Scientist: The target is small ribosomal subunit protein uS15 from Polaromonas naphthalenivorans.

Target sequence: MIAKSIKAEIVKDNARSALDTGSPEVQVGLLTGRINELMPHFKTHAKDHHGRRGLLRMVSRRRKLLDYLKSKDASRYVALIAKLGLRK

Starting nanobody, numbered sequentially rather than by an antibody scheme: QVQLQESGGGLVQPGGSLRLSCAASGFTPSNYTMSWVRQAPGEGREWVSSIFWNEGRTYYADSVKGRFTIARDNVKNTLYLLMDSLKSDDTAVYYCARIDVVRIRYDSWGQGTQVTVSS

Folding the sequences together gives this model.
């Protein structure tokens, strides 16, 4: 689970405005943070099938949001991918 | 195997211009998104510009729109960043990079070229 302060920073970094908490950019950012946080765990706990299924659902939901954003606004899609690729 | 090498950096006065180049080898860029990313001293890395190589569509960060132009040369497999109206805030190491859009990660980076804007 993402720490509350990290979640707020992800929202701030991906918001289209100061009030934006629900756009595709923010949702993809939050999913990416959670996926990156959980991925190392499942490398060492391959038999946690319930947790792994949850991770796969997050990856699938992120892909759907990205596909939606790409179809609606290619500029926003590219900016999002390029910014998220820099996050550690 | 995959190699990216930047050049063209240097010292320039505010308002000046530079052209950065990035030679790509070990892969065909045509199916990739290529980007310029910069890092100022003491700061994190900042996305500057991207191009969908095959389609030639270009994208820019708000901080550089209207001043920078990303371009490509399909014959030389070379990516360019034409920088105009440079400001001191543009001082950074500039990297050429390739994006893996599936993993949402940069999977190849150049060594960087220094751009310094100083009066």
């Amino acid at each position: 689970m993402i720490a509350k302060s990290i979640k707020a920073e992800i929202v701030k970094d991906n918001a289209r405005s100061a009030l934006d908490t629900g756009s595709p950019e923010v949702q993809v950012g939050l999913l990416t943070g959670r996926i990156n946080e959980l991925m190392p765990h499942f490398k060492t706990h391959a038999k946690d099938h319930h947790g792994r299924r949850g991770l796969l659902r997050m990856v699938s939901r992120r892909r759907k949001l990205l596909d939606y954003l790409k179809s609606k606004d290619a500029s926003r899609y590219v900016a999002l991918i390029a910014k998220l690729g820099l996050r550690k | 195997q995959v190699q990216l090498q930047e050049s063209g950096g240097g010292l320039v006065q505010p308002g000046g211009s530079l052209r950065l180049s990035c030679a790509a080898s070990g892969f065909t860029p045509s199916n990739y998104t290529m980007s310029w990313v910069r890092q100022a001293p003491g700061e994190g890395r900042e996305w500057v510009s991207s191009i969908f190589w095959n389609e030639g569509r270009t994208y820019y960060a708000d901080s550089v729109k209207g001043r920078f132009t990303i371009a490509r040369d399909n014959v030389k497999n070379t990516l360019y960043l034409l920088m105009d109206s440079l400001k001191s805030d543009d001082t950074a190491v500039y990297y050429c990079a390739r994006i893996d859009v599936v993993r949402i990660r940069y999977d190849s980076w150049g060594q960087g070229t220094q751009v310094t804007v100083s009066s």

All structures and binding effects here are computed, not measured.

The first mutant carries Phe52→Leu in the binder's CDR2 loop and Tyr106→Ser in CDR3. Phe52 rests on target Val78, while Tyr106 lies against target Ala82, Gly85 and Leu86 and hydrogen-bonds to the Ala82 backbone. What happens?

Colleague: Predicted binding is reduced, so the starting design remains the incumbent, the best so far. The mutant has no reliable pose from which to read new contacts. Serine probably covers too little of the surface that tyrosine spans, though the leucine may share the blame.

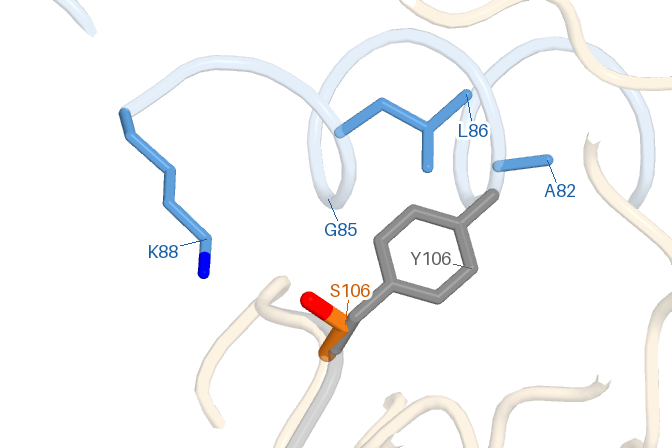
Tyr106→Ser near target Ala82, Gly85 and Leu86, with the old side chain gray, the new one orange and target residues blue. The close-ups each come from a single predicted structure, whose polar contacts are dashed; only those that persist from model to model count as bonds in the text.

Scientist: What about Ile99→Val with Arg105→His, both in CDR3? Ile99 sits against target Ile81, and Arg105 only grazes target Asn36 and Gly85.

Colleague: The modelled interaction gets much weaker, and the binder's placement is uncertain. Valine is one carbon smaller and may leave a gap beside Ile81, but that can't be separated from losing arginine's reach and charge.

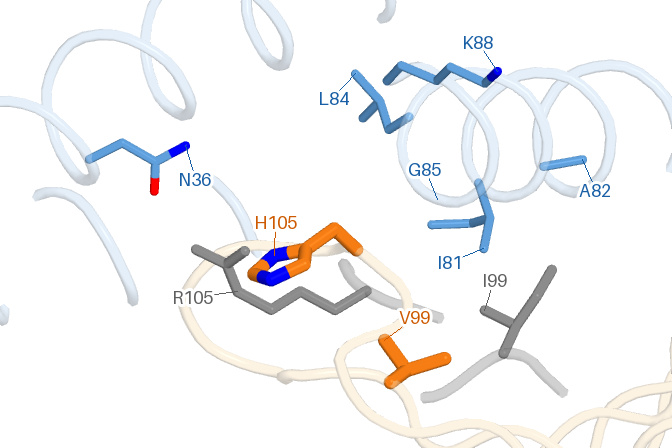
Arg105→His and Ile99→Val, with target Asn36, Ile81, Ala82 and Gly85.

Scientist: Next come Arg57→Ser in CDR2 and Ile104→Pro in CDR3. Arg57 has no lasting contact with the target, whereas Ile104 nestles among target Arg62, Ile81 and Leu84.

Colleague: Predicted binding is greatly reduced, with no dependable pose. Proline restricts the backbone and lacks an amide hydrogen, so it could distort the loop as well as give up isoleucine's nonpolar contacts.

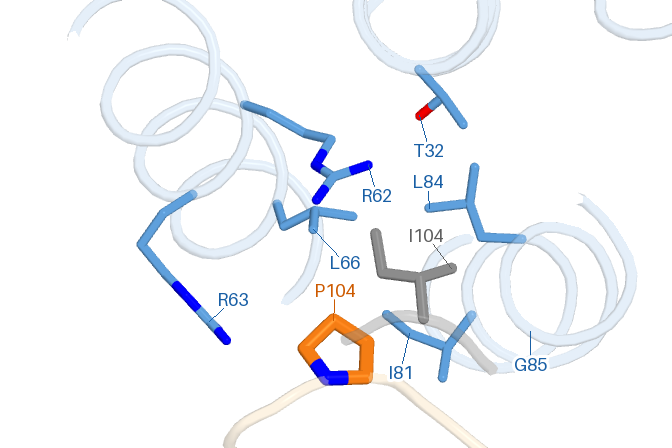
Ile104→Pro beside target Arg62, Ile81 and Leu84.

Scientist: Suppose Ile104→Asp comes with Tyr106→Val. The old residues together cover target Arg62 and much of the helical stretch from Ile81 to Leu86.

Colleague: That gives a far weaker modelled interaction, and the new contacts can't be assigned. Burying aspartate's charge near Ile81 and Leu84 would probably be costly, and valine's side chain cannot replace tyrosine's hydrogen bond.

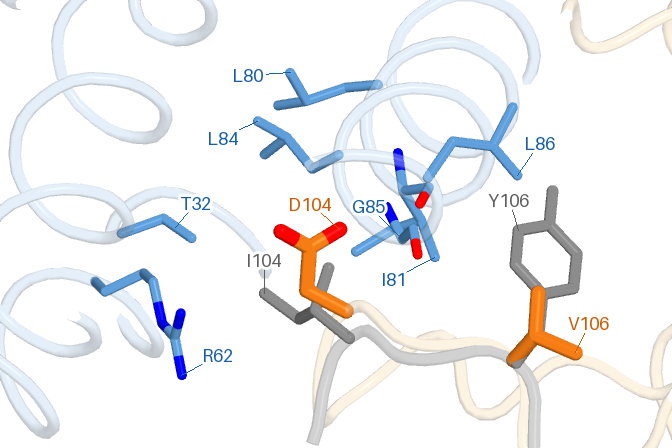
Ile104→Asp and Tyr106→Val laid onto the incumbent's pose, near target Arg62, Ile81, Leu84 and Leu86.

Scientist: And Ile104→Leu with Tyr106→Ser, again replacing the side chains on target Ile81 and Leu84 and on Ala82 and Leu86?

Colleague: Predicted binding is reduced, though less severely than with aspartate and valine. No convincing pose emerges. Leucine keeps position 104 nonpolar, which may limit the damage, while serine again lacks tyrosine's broad ring.

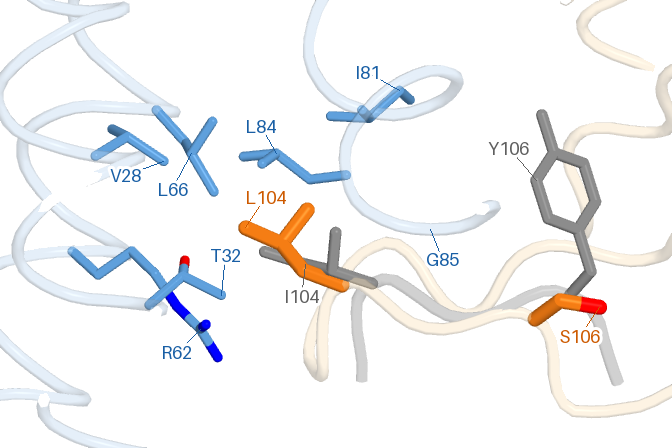
Ile104→Leu and Tyr106→Ser, with target Arg62, Ile81, Leu84 and Gly85.

Scientist: In CDR2, Ser50 lightly brushes target Val78 and Ala82, and Phe52 leans on that same valine. How do Ser50→Arg and Phe52→Met fare?

Colleague: The modelled interaction gets much weaker, leaving the complex ill defined. One possibility is that a long, charged arginine doesn't fit where serine approaches these nonpolar residues. Methionine's share of the loss is unknown.

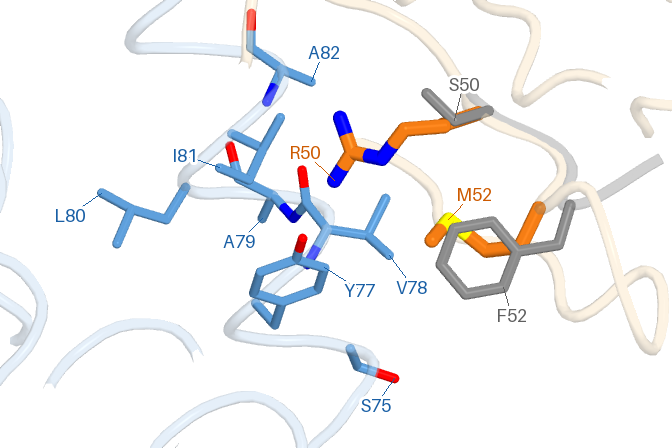
Phe52→Met and Ser50→Arg overlaid on the incumbent's pose, near target Tyr77, Val78 and Ala82.

Scientist: Take Phe52→Ile with Val101→Ile in CDR3. The old side chains meet target Val78 and Ile81, respectively.

Colleague: Here predicted binding is reduced. Ile52 only skims target Val78, and Ile101 scarcely reaches target Ile81. Both positions stay hydrophobic, so the likely problem is shape in this setting: even the larger side chain at 101 makes a looser contact.

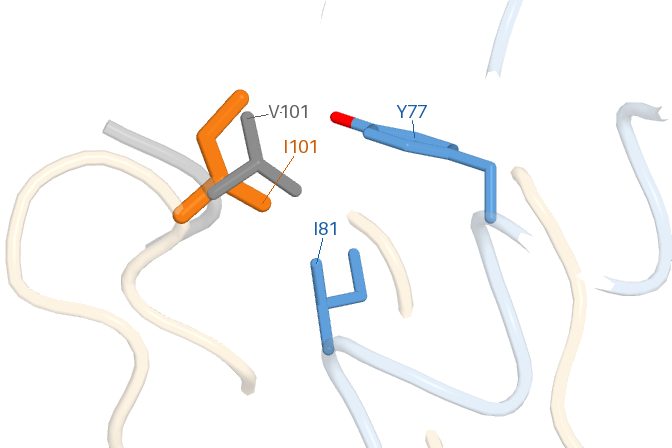
Val101→Ile beside target Tyr77 and Ile81.

Scientist: What if Phe52→Ile, at the contact with target Val78, is paired with Tyr106→Glu, replacing the ring on target Ala82, Gly85 and Leu86?

Colleague: Predicted binding falls sharply, and no pose can be trusted. The loss exceeds that of the previous mutant, which also has Ile52, so suspicion falls on glutamate. Its carboxylate would have to shed water against a largely nonpolar patch.

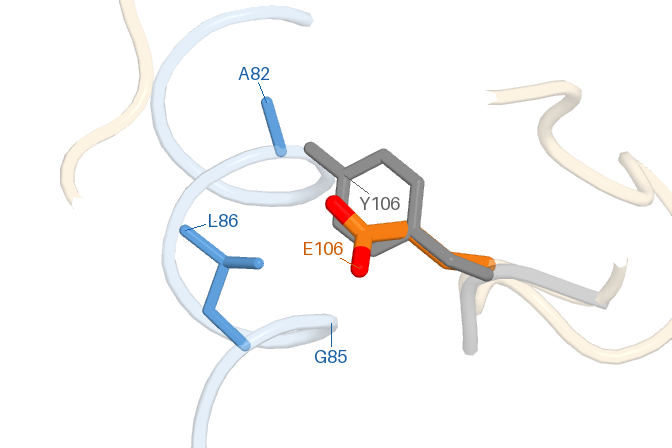
Tyr106→Glu placed on the incumbent's pose, with target Ala82, Gly85 and Leu86.

Scientist: Now consider Ile104→Tyr and Arg105→Tyr. The isoleucine contacts target Arg62, Ile81 and Leu84, while the arginine just reaches target Asn36 and Gly85.

Colleague: The modelled interaction gets weaker, with no clear placement for either ring. Tyrosine may be too bulky for the space isoleucine fills, although the neighbouring mutation could also alter the loop.

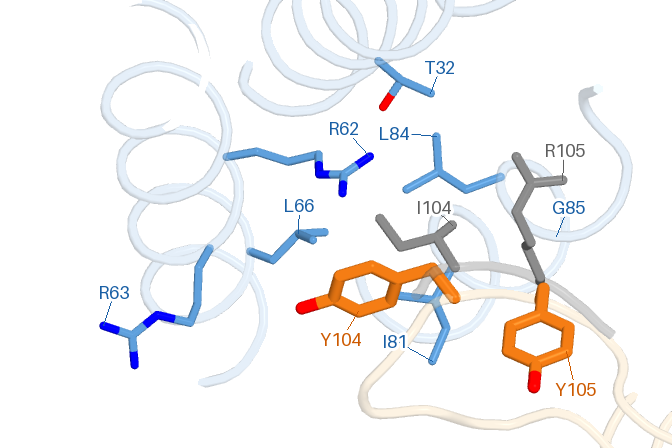
Ile104→Tyr and Arg105→Tyr, with target Arg62, Ile81, Leu84 and Gly85.

Scientist: How about Ser50→Ala and Tyr59→Gln in CDR2? Ser50 has marginal contact with target Val78 and Ala82, and Tyr59 lies across target Ala74, Ser75 and Val78.

Colleague: Predicted binding is greatly reduced. Without a settled pose, the cause is unclear. Flexible, polar glutamine may fit this part of the helix poorly, or the serine hydroxyl may matter within the binder.

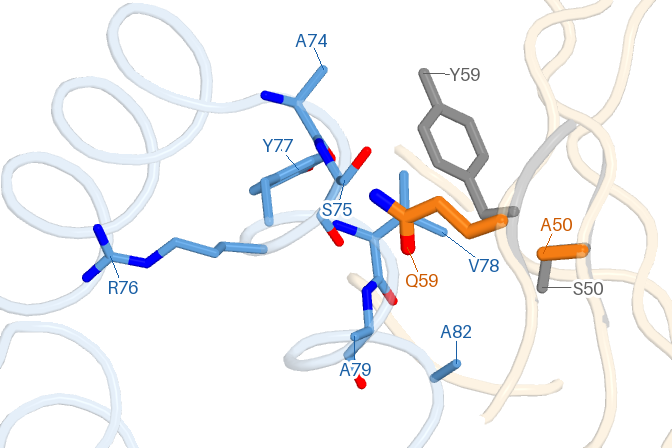
Tyr59→Gln and Ser50→Ala laid onto the incumbent's pose, near target Ala74, Ser75, Val78 and Ala82.

Scientist: Another mutant combines Asn54→Ser in CDR2 with Ile104→Pro. Asn54 has no consistent partner on the target, and Ile104 touches target Arg62, Ile81 and Leu84.

Colleague: The result is a much weaker modelled interaction and an unresolved pose. Proline at 104 now accompanies a large loss alongside two different mutations at noncontacting positions, which makes it the probable cause.

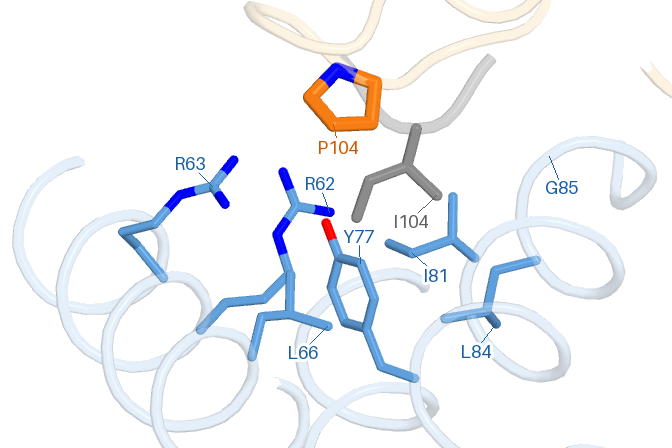
Ile104→Pro superimposed on the incumbent's pose, with target Arg62, Ile81 and Leu84.

Scientist: And Arg57→Pro with Tyr106→Glu? Arg57 makes no persistent contact, while Tyr106 covers target Ala82, Gly85 and Leu86 and bonds to the Ala82 backbone.

Colleague: Predicted binding drops steeply, again without a credible pose. Both glutamate mutants fare similarly, suggesting that this patch disfavors the charge, though proline could also disturb CDR2.

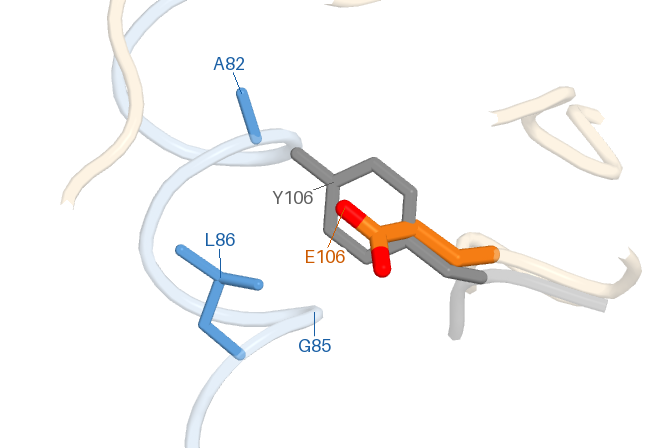
Tyr106→Glu overlaid on the incumbent's pose beside target Ala82, Gly85 and Leu86.

Scientist: What follows from Tyr59→Asn and Arg105→Ser? The tyrosine rests on target Ala74, Ser75 and Val78, and the arginine skirts target Asn36 and Gly85.

Colleague: The modelled interaction gets far weaker, and the starting design is still the incumbent. The new contacts are too uncertain to explain it. Asparagine, like glutamine, may place an amide awkwardly, but every mutant that changes Arg105 also loses ground.

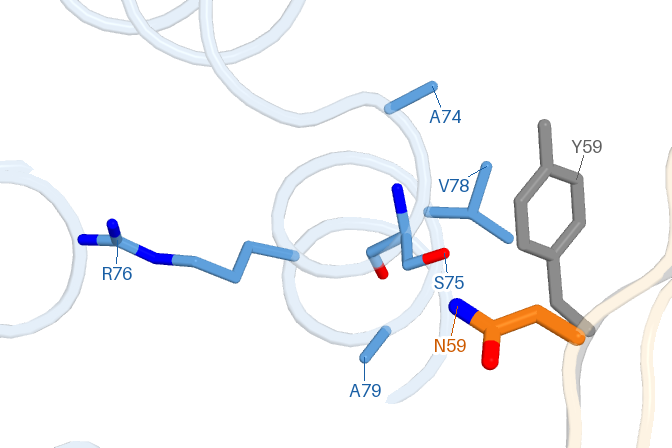
Tyr59→Asn set on the incumbent's pose, with target Ala74, Ser75 and Val78.

Scientist: Next are Arg57→Ala and Tyr59→Ser. Arg57 has no regular target partner, and Tyr59 spans target Ala74, Ser75 and Val78.

Colleague: Predicted binding is improved, and this mutant becomes the incumbent. Ala57 now meets target Ala74, and Ser59 sits against target Val78 and Ala79. Binder Thr58 gains a backbone hydrogen bond to target Ser75, binder Thr33 reaches target Ile81, and binder Phe52 trades target Val78 for Lys70. The smaller side chains may let CDR2 settle closer to the helix, though neither mutation can take the credit alone.

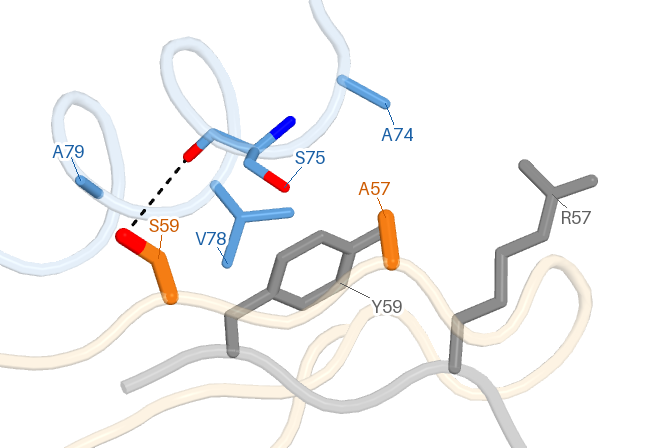
Tyr59→Ser and Arg57→Ala, with target Ala74, Ser75, Val78 and Ala79.

Scientist: Keeping those two, what do Thr33→Val in CDR1 and Phe52→Ile do? In this incumbent, Thr33 touches target Ile81 and Phe52 touches target Lys70.

Colleague: The modelled interaction gets stronger, so both are carried forward. Val33 has no stable target contact, but Ile52 fits against target Tyr77 and Val78. Binder Glu55 forms a salt bridge with target Lys70, and binder Ser59 hydrogen-bonds to target Ser75. Meanwhile, binder Ala57 and Val101 lose their contacts with target Ala74 and Ile81.

Removing the ring may free Lys70 to pair with the glutamate. Since Ile52 also appears in two losing mutants, its value probably depends on the accompanying residues, and Val33 may contribute indirectly.

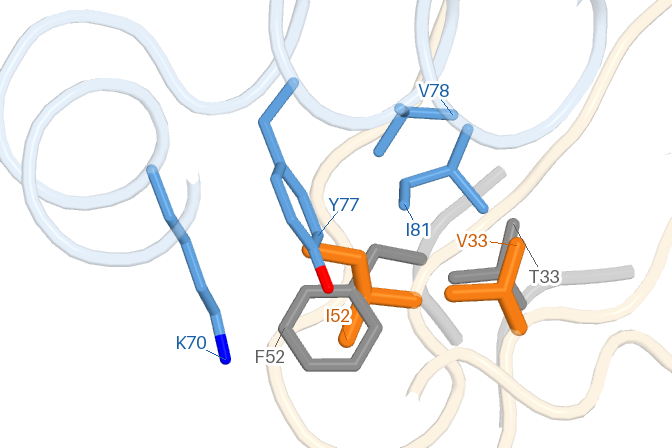
Phe52→Ile and Thr33→Val, with target Lys70, Tyr77, Val78 and Ile81.

Scientist: On that incumbent, consider Ser59→Arg and Tyr106→Met. Ser59 hydrogen-bonds to the backbone and side chain of target Ser75 and also contacts target Val78 and Ala79. Tyr106 still bonds to target Ala82 and covers it along with Gly85 and Leu86.

Colleague: Predicted binding is reduced, so neither is kept. Arg59 preserves serine's contacts. Met106 stays on target Gly85 and Leu86 and forms a backbone-to-backbone hydrogen bond with Gly85, but loses Ala82. Binder Val102 gains a backbone hydrogen bond to target Arg62, while binder Thr58 loses its bond to target Ser75 and binder Trp47 leaves target Ala79 and Lys83. Arginine's bulk may displace its neighbours, and methionine may be an incomplete substitute for tyrosine.

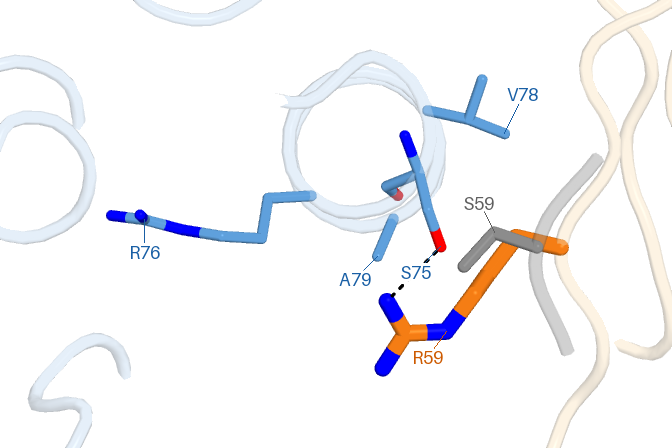
Ser59→Arg beside target Ser75, Val78 and Ala79.

Scientist: Which design is best overall?

Colleague: The one carrying Thr33→Val, Phe52→Ile, Arg57→Ala and Tyr59→Ser. Its predicted binding is greatly improved over the start, and its interface is modelled with moderate confidence.

Final sequence: QVQLQESGGGLVQPGGSLRLSCAASGFTPSNYVMSWVRQAPGEGREWVSSIIWNEGATSYADSVKGRFTIARDNVKNTLYLLMDSLKSDDTAVYYCARIDVVRIRYDSWGQGTQVTVSS

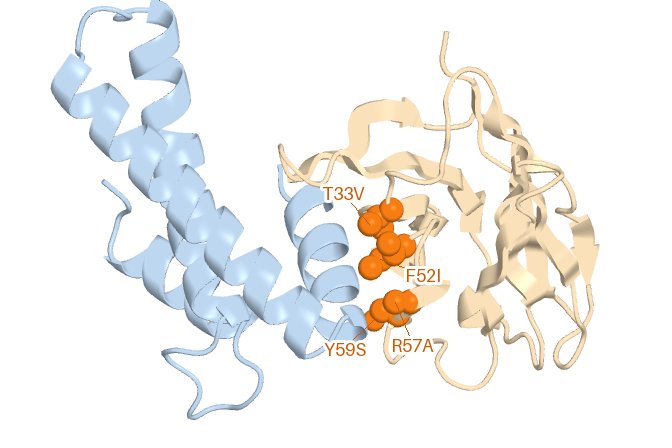
The whole final complex, with the target pale blue, the binder pale orange and side chains that differ from the start as orange spheres.

Scientist: So what does this target want from a binder?

Colleague: The predictions favor nonpolar cover along the target's helical surface from Tyr77 to Leu86. In the binder's framework, Val37, Arg45 and Trp109 surround target Leu86, and Trp47 lies on target Ala79, Ala82 and Lys83. In CDR3, they favor isoleucines at 99 and 104 around target Ile81, and tyrosine at 106 for its ring and hydrogen bond. Binder Val101 adds a backbone hydrogen bond to target Arg63.

In CDR2, they favor small residues together at 57 and 59 and, in that setting, isoleucine at 52 alongside CDR1's Val33. Polar contacts complete the fit, with binder Glu55 pairing with target Lys70 and binder Thr58 and Ser59 bonding to target Ser75.

They argue most against proline or aspartate at 104, glutamate or valine at 106, and amide side chains at 59, and they give no support to changing binder Ser50 or Arg105. Because every mutation comes paired with another, these preferences for single positions remain inferences.